The surface this binder covers is a mostly helical patch of bacterial holo-[acyl-carrier-protein] synthase, with loop residues at its edges. It mixes charged and polar side chains with a leucine, a tyrosine and two neighbouring alanines. Nothing here was measured: the structures and binding effects are all computational predictions.

Target sequence: MIYGIGIDLVRISRIDAAIDRHGDRFAQRILSDHELTQYAANRRRAQFVAKHFAAKEALLKALGTGLRMGIQWRHMEVRNNTLGKPYLVCGGRVQELFDEHSITASFLSLSDEDEYAAAFVTLVCGRS

Starting binder, a 123-residue nanobody: QVQLQESGGGLVQAGSSLRLACAATGSIVSIAAFGWYRQAPGKQRGMVAIITNPKYIIYADSVKGRFTISRDNAKNTVYLQMNSLKPEDTATYYCHALSEDRDGPSDPEYYYWGQGTQVTVSS

This is the structural model for those sequences.
Amino acid sequence: MIYGIGIDLVRISRIDAAIDRHGDRFAQRILSDHELTQYAANRRRAQFVAKHFAAKEALLKALGTGLRMGIQWRHMEVRNNTLGKPYLVCGGRVQELFDEHSITASFLSLSDEDEYAAAFVTLVCGRS
Amino acid sequence: QVQLQESGGGLVQAGSSLRLACAATGSIVSIAAFGWYRQAPGKQRGMVAIITNPKYIIYADSVKGRFTISRDNAKNTVYLQMNSLKPEDTATYYCHALSEDRDGPSDPEYYYWGQGTQVTVSS
Repeated sequence: MIYGIGIDLVRISRIDAAIDRHGDRFAQRILSDHELTQYAANRRRAQFVAKHFAAKEALLKALGTGLRMGIQWRHMEVRNNTLGKPYLVCGGRVQELFDEHSITASFLSLSDEDEYAAAFVTLVCGRS
Repeated sequence: QVQLQESGGGLVQAGSSLRLACAATGSIVSIAAFGWYRQAPGKQRGMVAIITNPKYIIYADSVKGRFTISRDNAKNTVYLQMNSLKPEDTATYYCHALSEDRDGPSDPEYYYWGQGTQVTVSS
């Protein structure tokens, strides 16, 4: 059964401007330790941050909480499997909320163009 | 498959210097990035410095101008030179590495953590 869905669209130039203004501090606030190391090694840092930010925003929309109820950015992490497919790894307060609502799976799709990154998240709860 | 071994921690007085080292060993790897992270008791772990190949360096604001990260690619080793140490720098320091390659499928998601080395700065 679908618990919720979320979509987010992020203008990459806005992320690029934030990085130009604040340096890596924006990325440091949004990204997990693992993601931050990938960001530092990435050739297109604004695009990387935009995709990961969109994914986390889409997850929060699917939960319906926003960044409230003790949720922190570090509780959400975007990873890629060996085929390059993106997926979410959740911990902390996000995982507690997943358990409370019987959410058993999350699914992530990412897309980007020159101007935008888009993310779509579906949360699935147990028992149909 | 990759192991990270930190060294160089210890107890020092404020204003002193320490140099941390972390060597990556194990299966053949190319390390895309090294990082130093630290965690004080009761605090969240935080980034101290990251160095990549090709070279790009990020420092936490609290250590800029006092700490210097460097790497020796021939030895697969990262260093953290910590000068003008303050009691606030007291923490367990963890080495972090992102591997570019390994035997089998290449995947930038391969990352590793060391066990940590304690740095204690007394006033």

Numbering is sequential along each chain, without an antibody scheme. The nanobody's CDR2 initially covers target Asp24 and Leu36 through Ala41, its CDR3 reaches His34 and Thr37, and its framework forms salt bridges with Arg25 and Asp33. Each design is built on the best so far, called the parent.

The first design combines Y56F and Y59N, and predicted binding drops sharply. No reliable pose emerges. In the parent, CDR2's Tyr56 hydrogen-bonds to target Asp24 and packs against Ala40 and Arg45, while Tyr59 only grazes Gln28. Phenylalanine lacks the hydroxyl for that bond, a plausible cost, though either swap could be responsible.

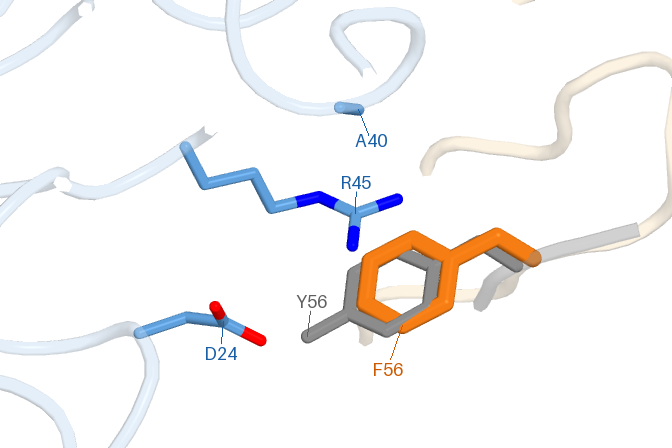
Y56F beside target Asp24, Ala40 and Arg45, with the old side chain gray, the new one orange and target residues blue. In every panel, a dashed line is a polar contact in that particular model; a bond that most other predictions lack is treated as absent in the text.

With I58V and H96Q, the complex is likely much looser than the parent's, and its geometry is uncertain. Binder Ile58 normally rests against target Asp24, Tyr39 and Ala40, and CDR3's His96 hydrogen-bonds to Thr37. Valine may leave a gap, and glutamine may not reproduce the bond.

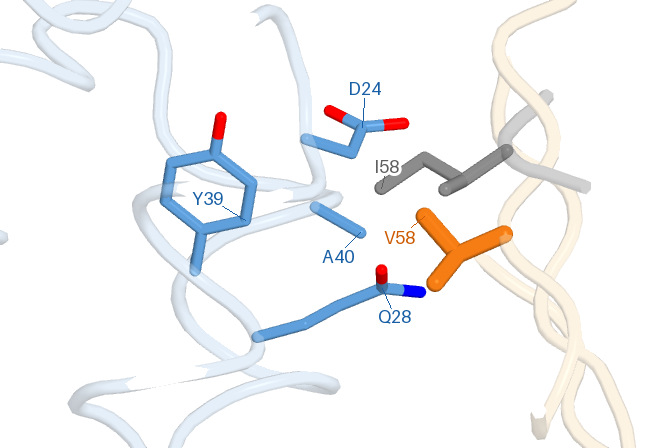
I58V with target Asp24, Gln28, Tyr39 and Ala40.

The design carrying T52V and Y111E is judged far worse in predicted binding. It has no dependable pose. CDR2's Thr52 sat against target Ala40 and Ala41, and CDR3's Tyr111 against His34. Valine keeps threonine's shape but loses its polarity, while glutamate replaces an aromatic packing surface with a charge; either might hurt.

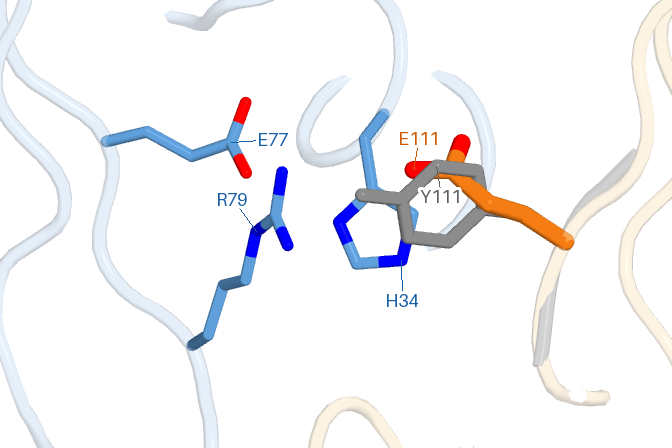
Y111E, overlaid on the parent's pose, near target His34, Glu77 and Arg79.

Modeling suggests that I50V with I58R loses much of the affinity. The binder cannot be placed with confidence. These two CDR2 isoleucines covered target Leu36 and the Tyr39/Ala40 area, so shortening one and charging the other probably spoils a largely nonpolar fit.

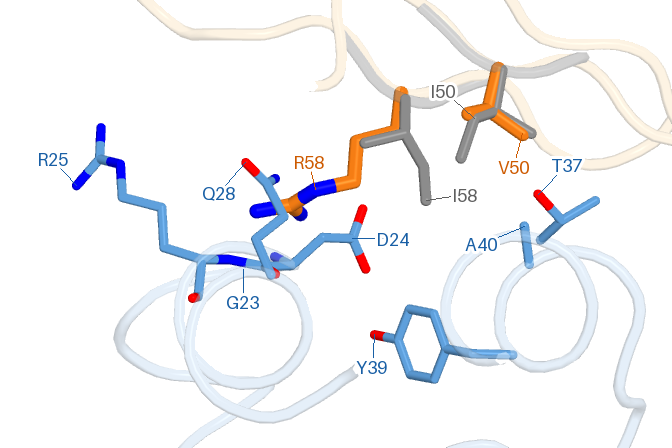
I58R and I50V, overlaid on the parent's pose, near target Asp24, Gln28, Thr37, Tyr39 and Ala40.

For D107Q plus Y111R, both in CDR3, predicted binding is essentially unchanged, so the parent stays. Binder position 107 remains peripheral, brushing target Asn81. Arg111 still packs against His34 and adds a hydrogen bond to it, but sits near the target's positive Arg79. Elsewhere, binder Lys64 is no longer close to the like-charged Arg25. Gains and costs may cancel.

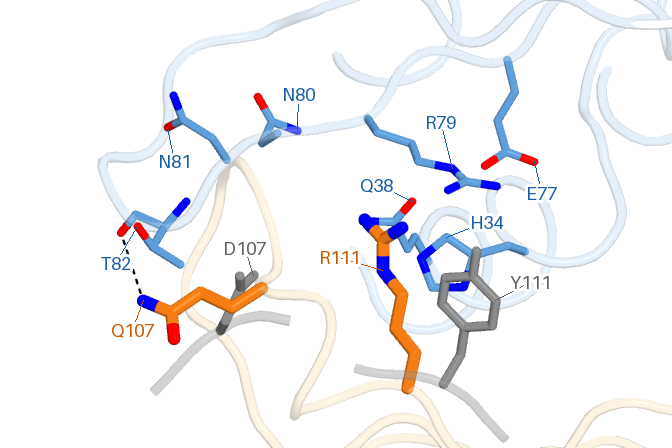
Y111R and D107Q near target His34, Gln38, Arg79 and Asn81.

Combining T52Y, D107E and P108L likely gives a much looser complex. No convincing pose is found. Binder Asp107 and Pro108 made little or no contact, so suspicion falls on fitting a tyrosine where Thr52 already meets the two target alanines.

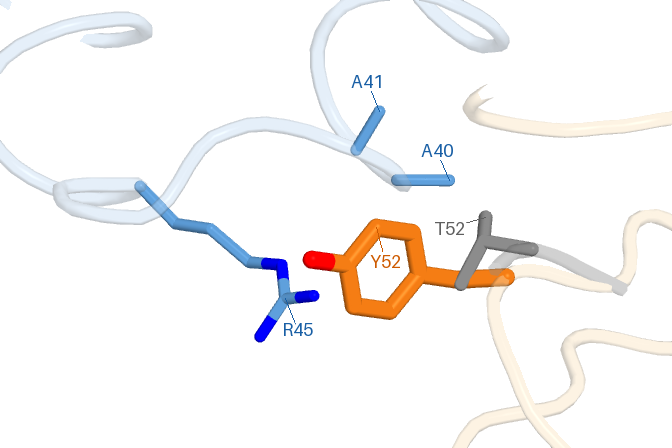
T52Y beside target Ala40, Ala41 and Arg45.

P54R with E109R comes out ahead in predicted binding and becomes the parent. Binder Pro54 had no lasting contact, whereas Arg54 packs against target Arg43 despite their matching charges. In CDR3, Glu109 only skimmed Gln38, and Arg109 reaches Thr82. Long side chains may help by extending the interface to these loops, even though binder Thr52 loses touch with Ala41.

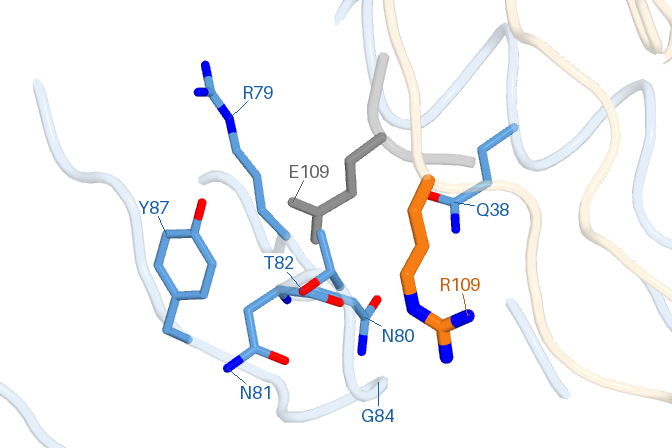
E109R near target Gln38, Arg79, Asn81 and Thr82.

On adding A33Y, Y56R and Y110L, the modeled binder loses a great deal of affinity. Its position becomes uncertain. CDR1's Ala33 lay just off target Thr37 and Ala41, perhaps too close for a ring, and Tyr110 had no steady contact. Arginine at 56 could pair with Asp24, but would also replace the ring lying against the target's positive Arg45.

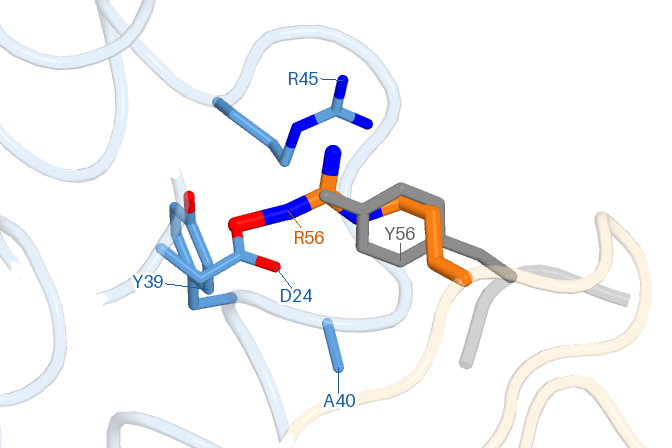
Y56R with target Asp24, Tyr39, Ala40 and Arg45.

The predicted effect of I58N with Y111L is a large decrease in binding. No pose is trustworthy. Asparagine puts a polar amide where binder Ile58 packed against target Tyr39 and Ala40. Leucine cannot make the hydrogen bond that Tyr111 forms with Gln38 in this parent, so both swaps remove something potentially useful.

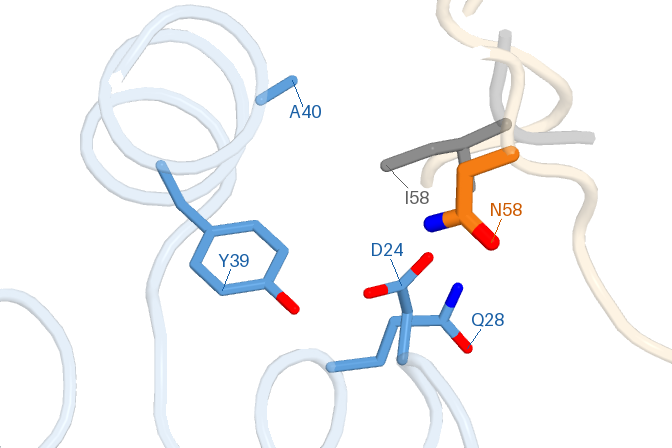
I58N with target Asp24, Gln28, Tyr39 and Ala40.

With T52M, R54K and L98K, the complex is probably far looser. The model settles on no clear arrangement. Methionine adds bulk against target Ala40, lysine at 54 drops the flat guanidinium group that may suit Arg43, and lysine at 98 puts charge where CDR3's leucine covered Thr37 and Gln38. Their effects cannot be separated.

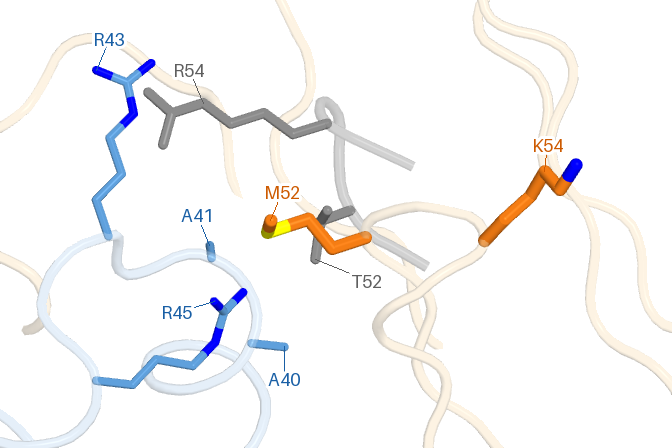
T52M and R54K near target Ala40, Ala41, Arg43 and Arg45.

Against the parent, A33R, I58L and Y110S together are predicted to bind much worse. There is no credible pose to inspect. Binder Tyr110 had no steady contact to lose, but arginine at 33 may crowd target Thr37 and Ala41. Leucine branches differently from isoleucine and might fit less well against Tyr39.

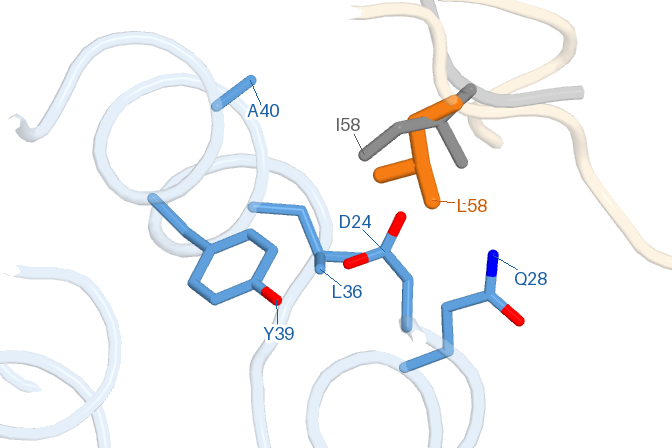
I58L with target Asp24, Gln28, Leu36, Tyr39 and Ala40.

Modeling points to a large loss of affinity for L98P with D107E. Binder Pro98 still touches target Thr37 but gives up Gln38, and Glu107 loses aspartate's faint contacts with Gln38 and Asn80. Two other hydrogen bonds vanish, from binder His96 to Thr37 and from binder Trp113 to His34. Proline's constrained backbone may be distorting the base of CDR3.

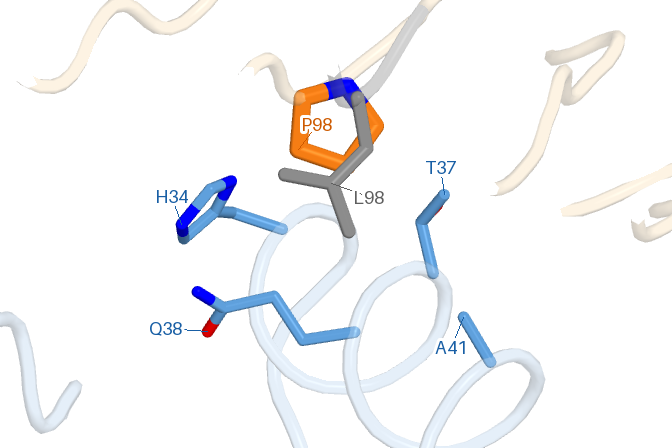
L98P with target His34, Thr37, Gln38 and Ala41.

For D107I plus P108Q, predicted binding increases, and both swaps carry forward. Binder Ile107 makes no steady contact, but Gln108 packs against target Thr82, which proline did not reach. Binder Arg109 now packs against Gln38, Thr52 regains Ala41, and framework Gln44 hydrogen-bonds to Gln72. Removing a proline and a charge may let CDR3 settle more favorably.

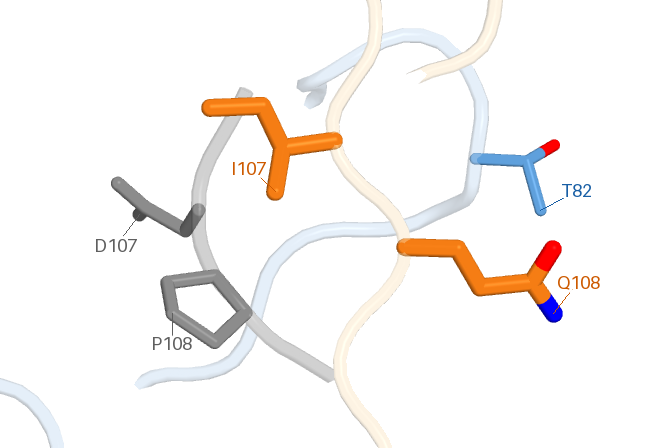
D107I and P108Q near target Thr82, with the old binder overlaid on the new pose.

T52L with Y56W likely makes the complex much looser. No well-defined pose results. Both swaps enlarge CDR2 side chains already touching target Ala40, so crowding is plausible, and tryptophan also lacks the hydroxyl that Tyr56 offered Asp24.

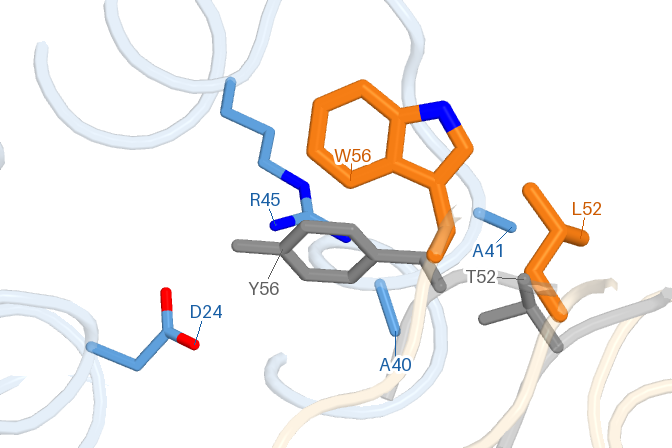
Y56W and T52L with target Asp24, Ala40, Ala41 and Arg45.

The design with A33V, T52N and I57P is judged better in predicted binding and takes over as parent. Binder Val33 packs against target Thr37, Ala40 and Ala41, where alanine only brushed Thr37. Asn52 trades threonine's packing for a hydrogen bond to the Ala40 backbone, while Pro57 grazes Asp24, slightly more than isoleucine managed. A small hydrophobe covering the alanines and an amide satisfying their backbone look complementary, though no swap is isolated. Binder Ile50 also gains Ala40, and Met47 replaces Tyr37 in a hydrogen bond to target Asp33, while framework bonds to Gln72 and Arg74 are lost.

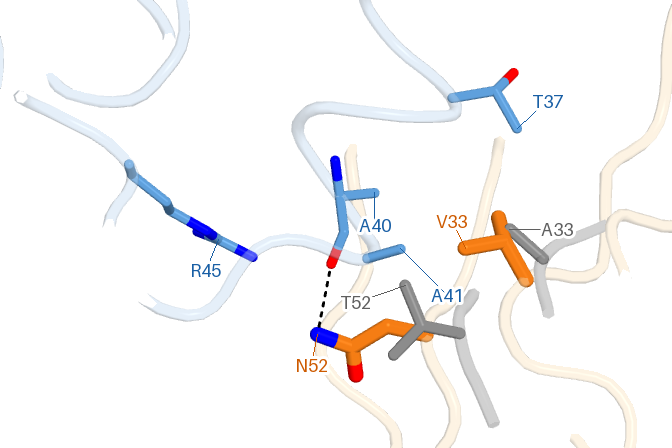
A33V and T52N with target Thr37, Ala40, Ala41 and Arg45.

With N52S and Q108I, the model indicates a loss of affinity, and the parent stands. Binder Ser52 hardly reaches target Ala40, and Ile108 loses the hydrogen bond that glutamine makes to the Thr82 backbone in the parent. Serine is probably too short, and isoleucine has no polar group to offer.

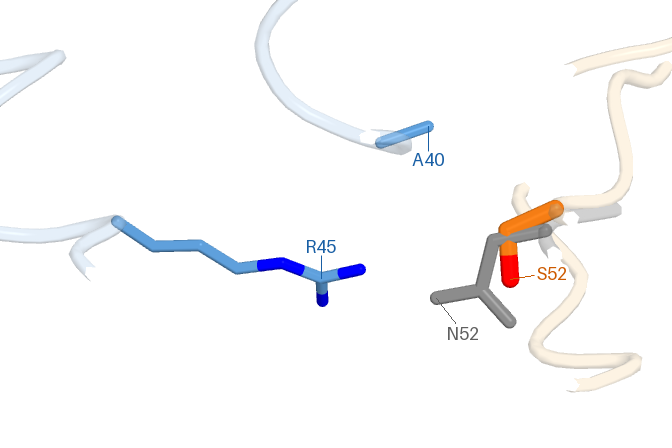
N52S beside target Ala40 and Arg45.

The best design overall carries A33V, T52N, P54R, I57P, D107I, P108Q and E109R. It is predicted to bind far better than the start, with a confidently modeled interface.

Final sequence: QVQLQESGGGLVQAGSSLRLACAATGSIVSIAVFGWYRQAPGKQRGMVAIINNRKYPIYADSVKGRFTISRDNAKNTVYLQMNSLKPEDTATYYCHALSEDRDGPSIQRYYYWGQGTQVTVSS

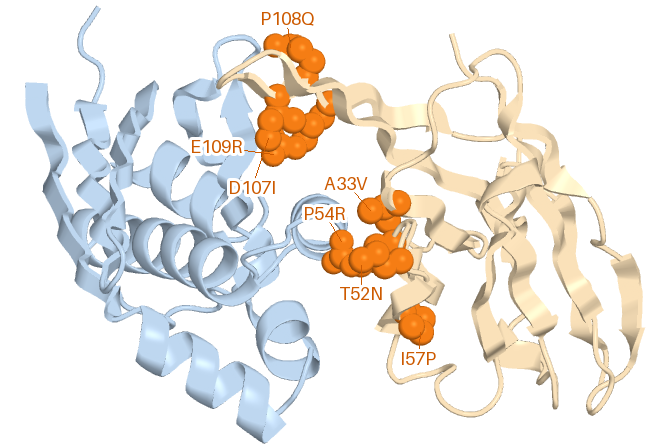
The whole final complex, with the target pale blue, the binder pale orange and side chains that differ from the start as orange spheres.

For this target, the predictions favor close, modestly sized nonpolar packing along the helix from Leu36 to Ala41, supplied by binder Val33, Ile50, Ile58 and Leu98. Around that they favor well-placed polar groups on the binder: Tyr56 for target Asp24, Asn52 for the Ala40 backbone, Gln108 for the Thr82 backbone and Tyr111 for His34 and Gln38, although arginine appears tolerated at 111. Binder Arg109 adds packing against Gln38, while framework Tyr37, Met47 and Asp61 hold target Thr37, Asp33 and Arg25.

The predictions argue against large side chains at binder 33 and 52, proline or lysine at 98, and replacing Tyr56 or Ile58, even conservatively. Every design changes several residues at once, so these preferences are inferred from combinations.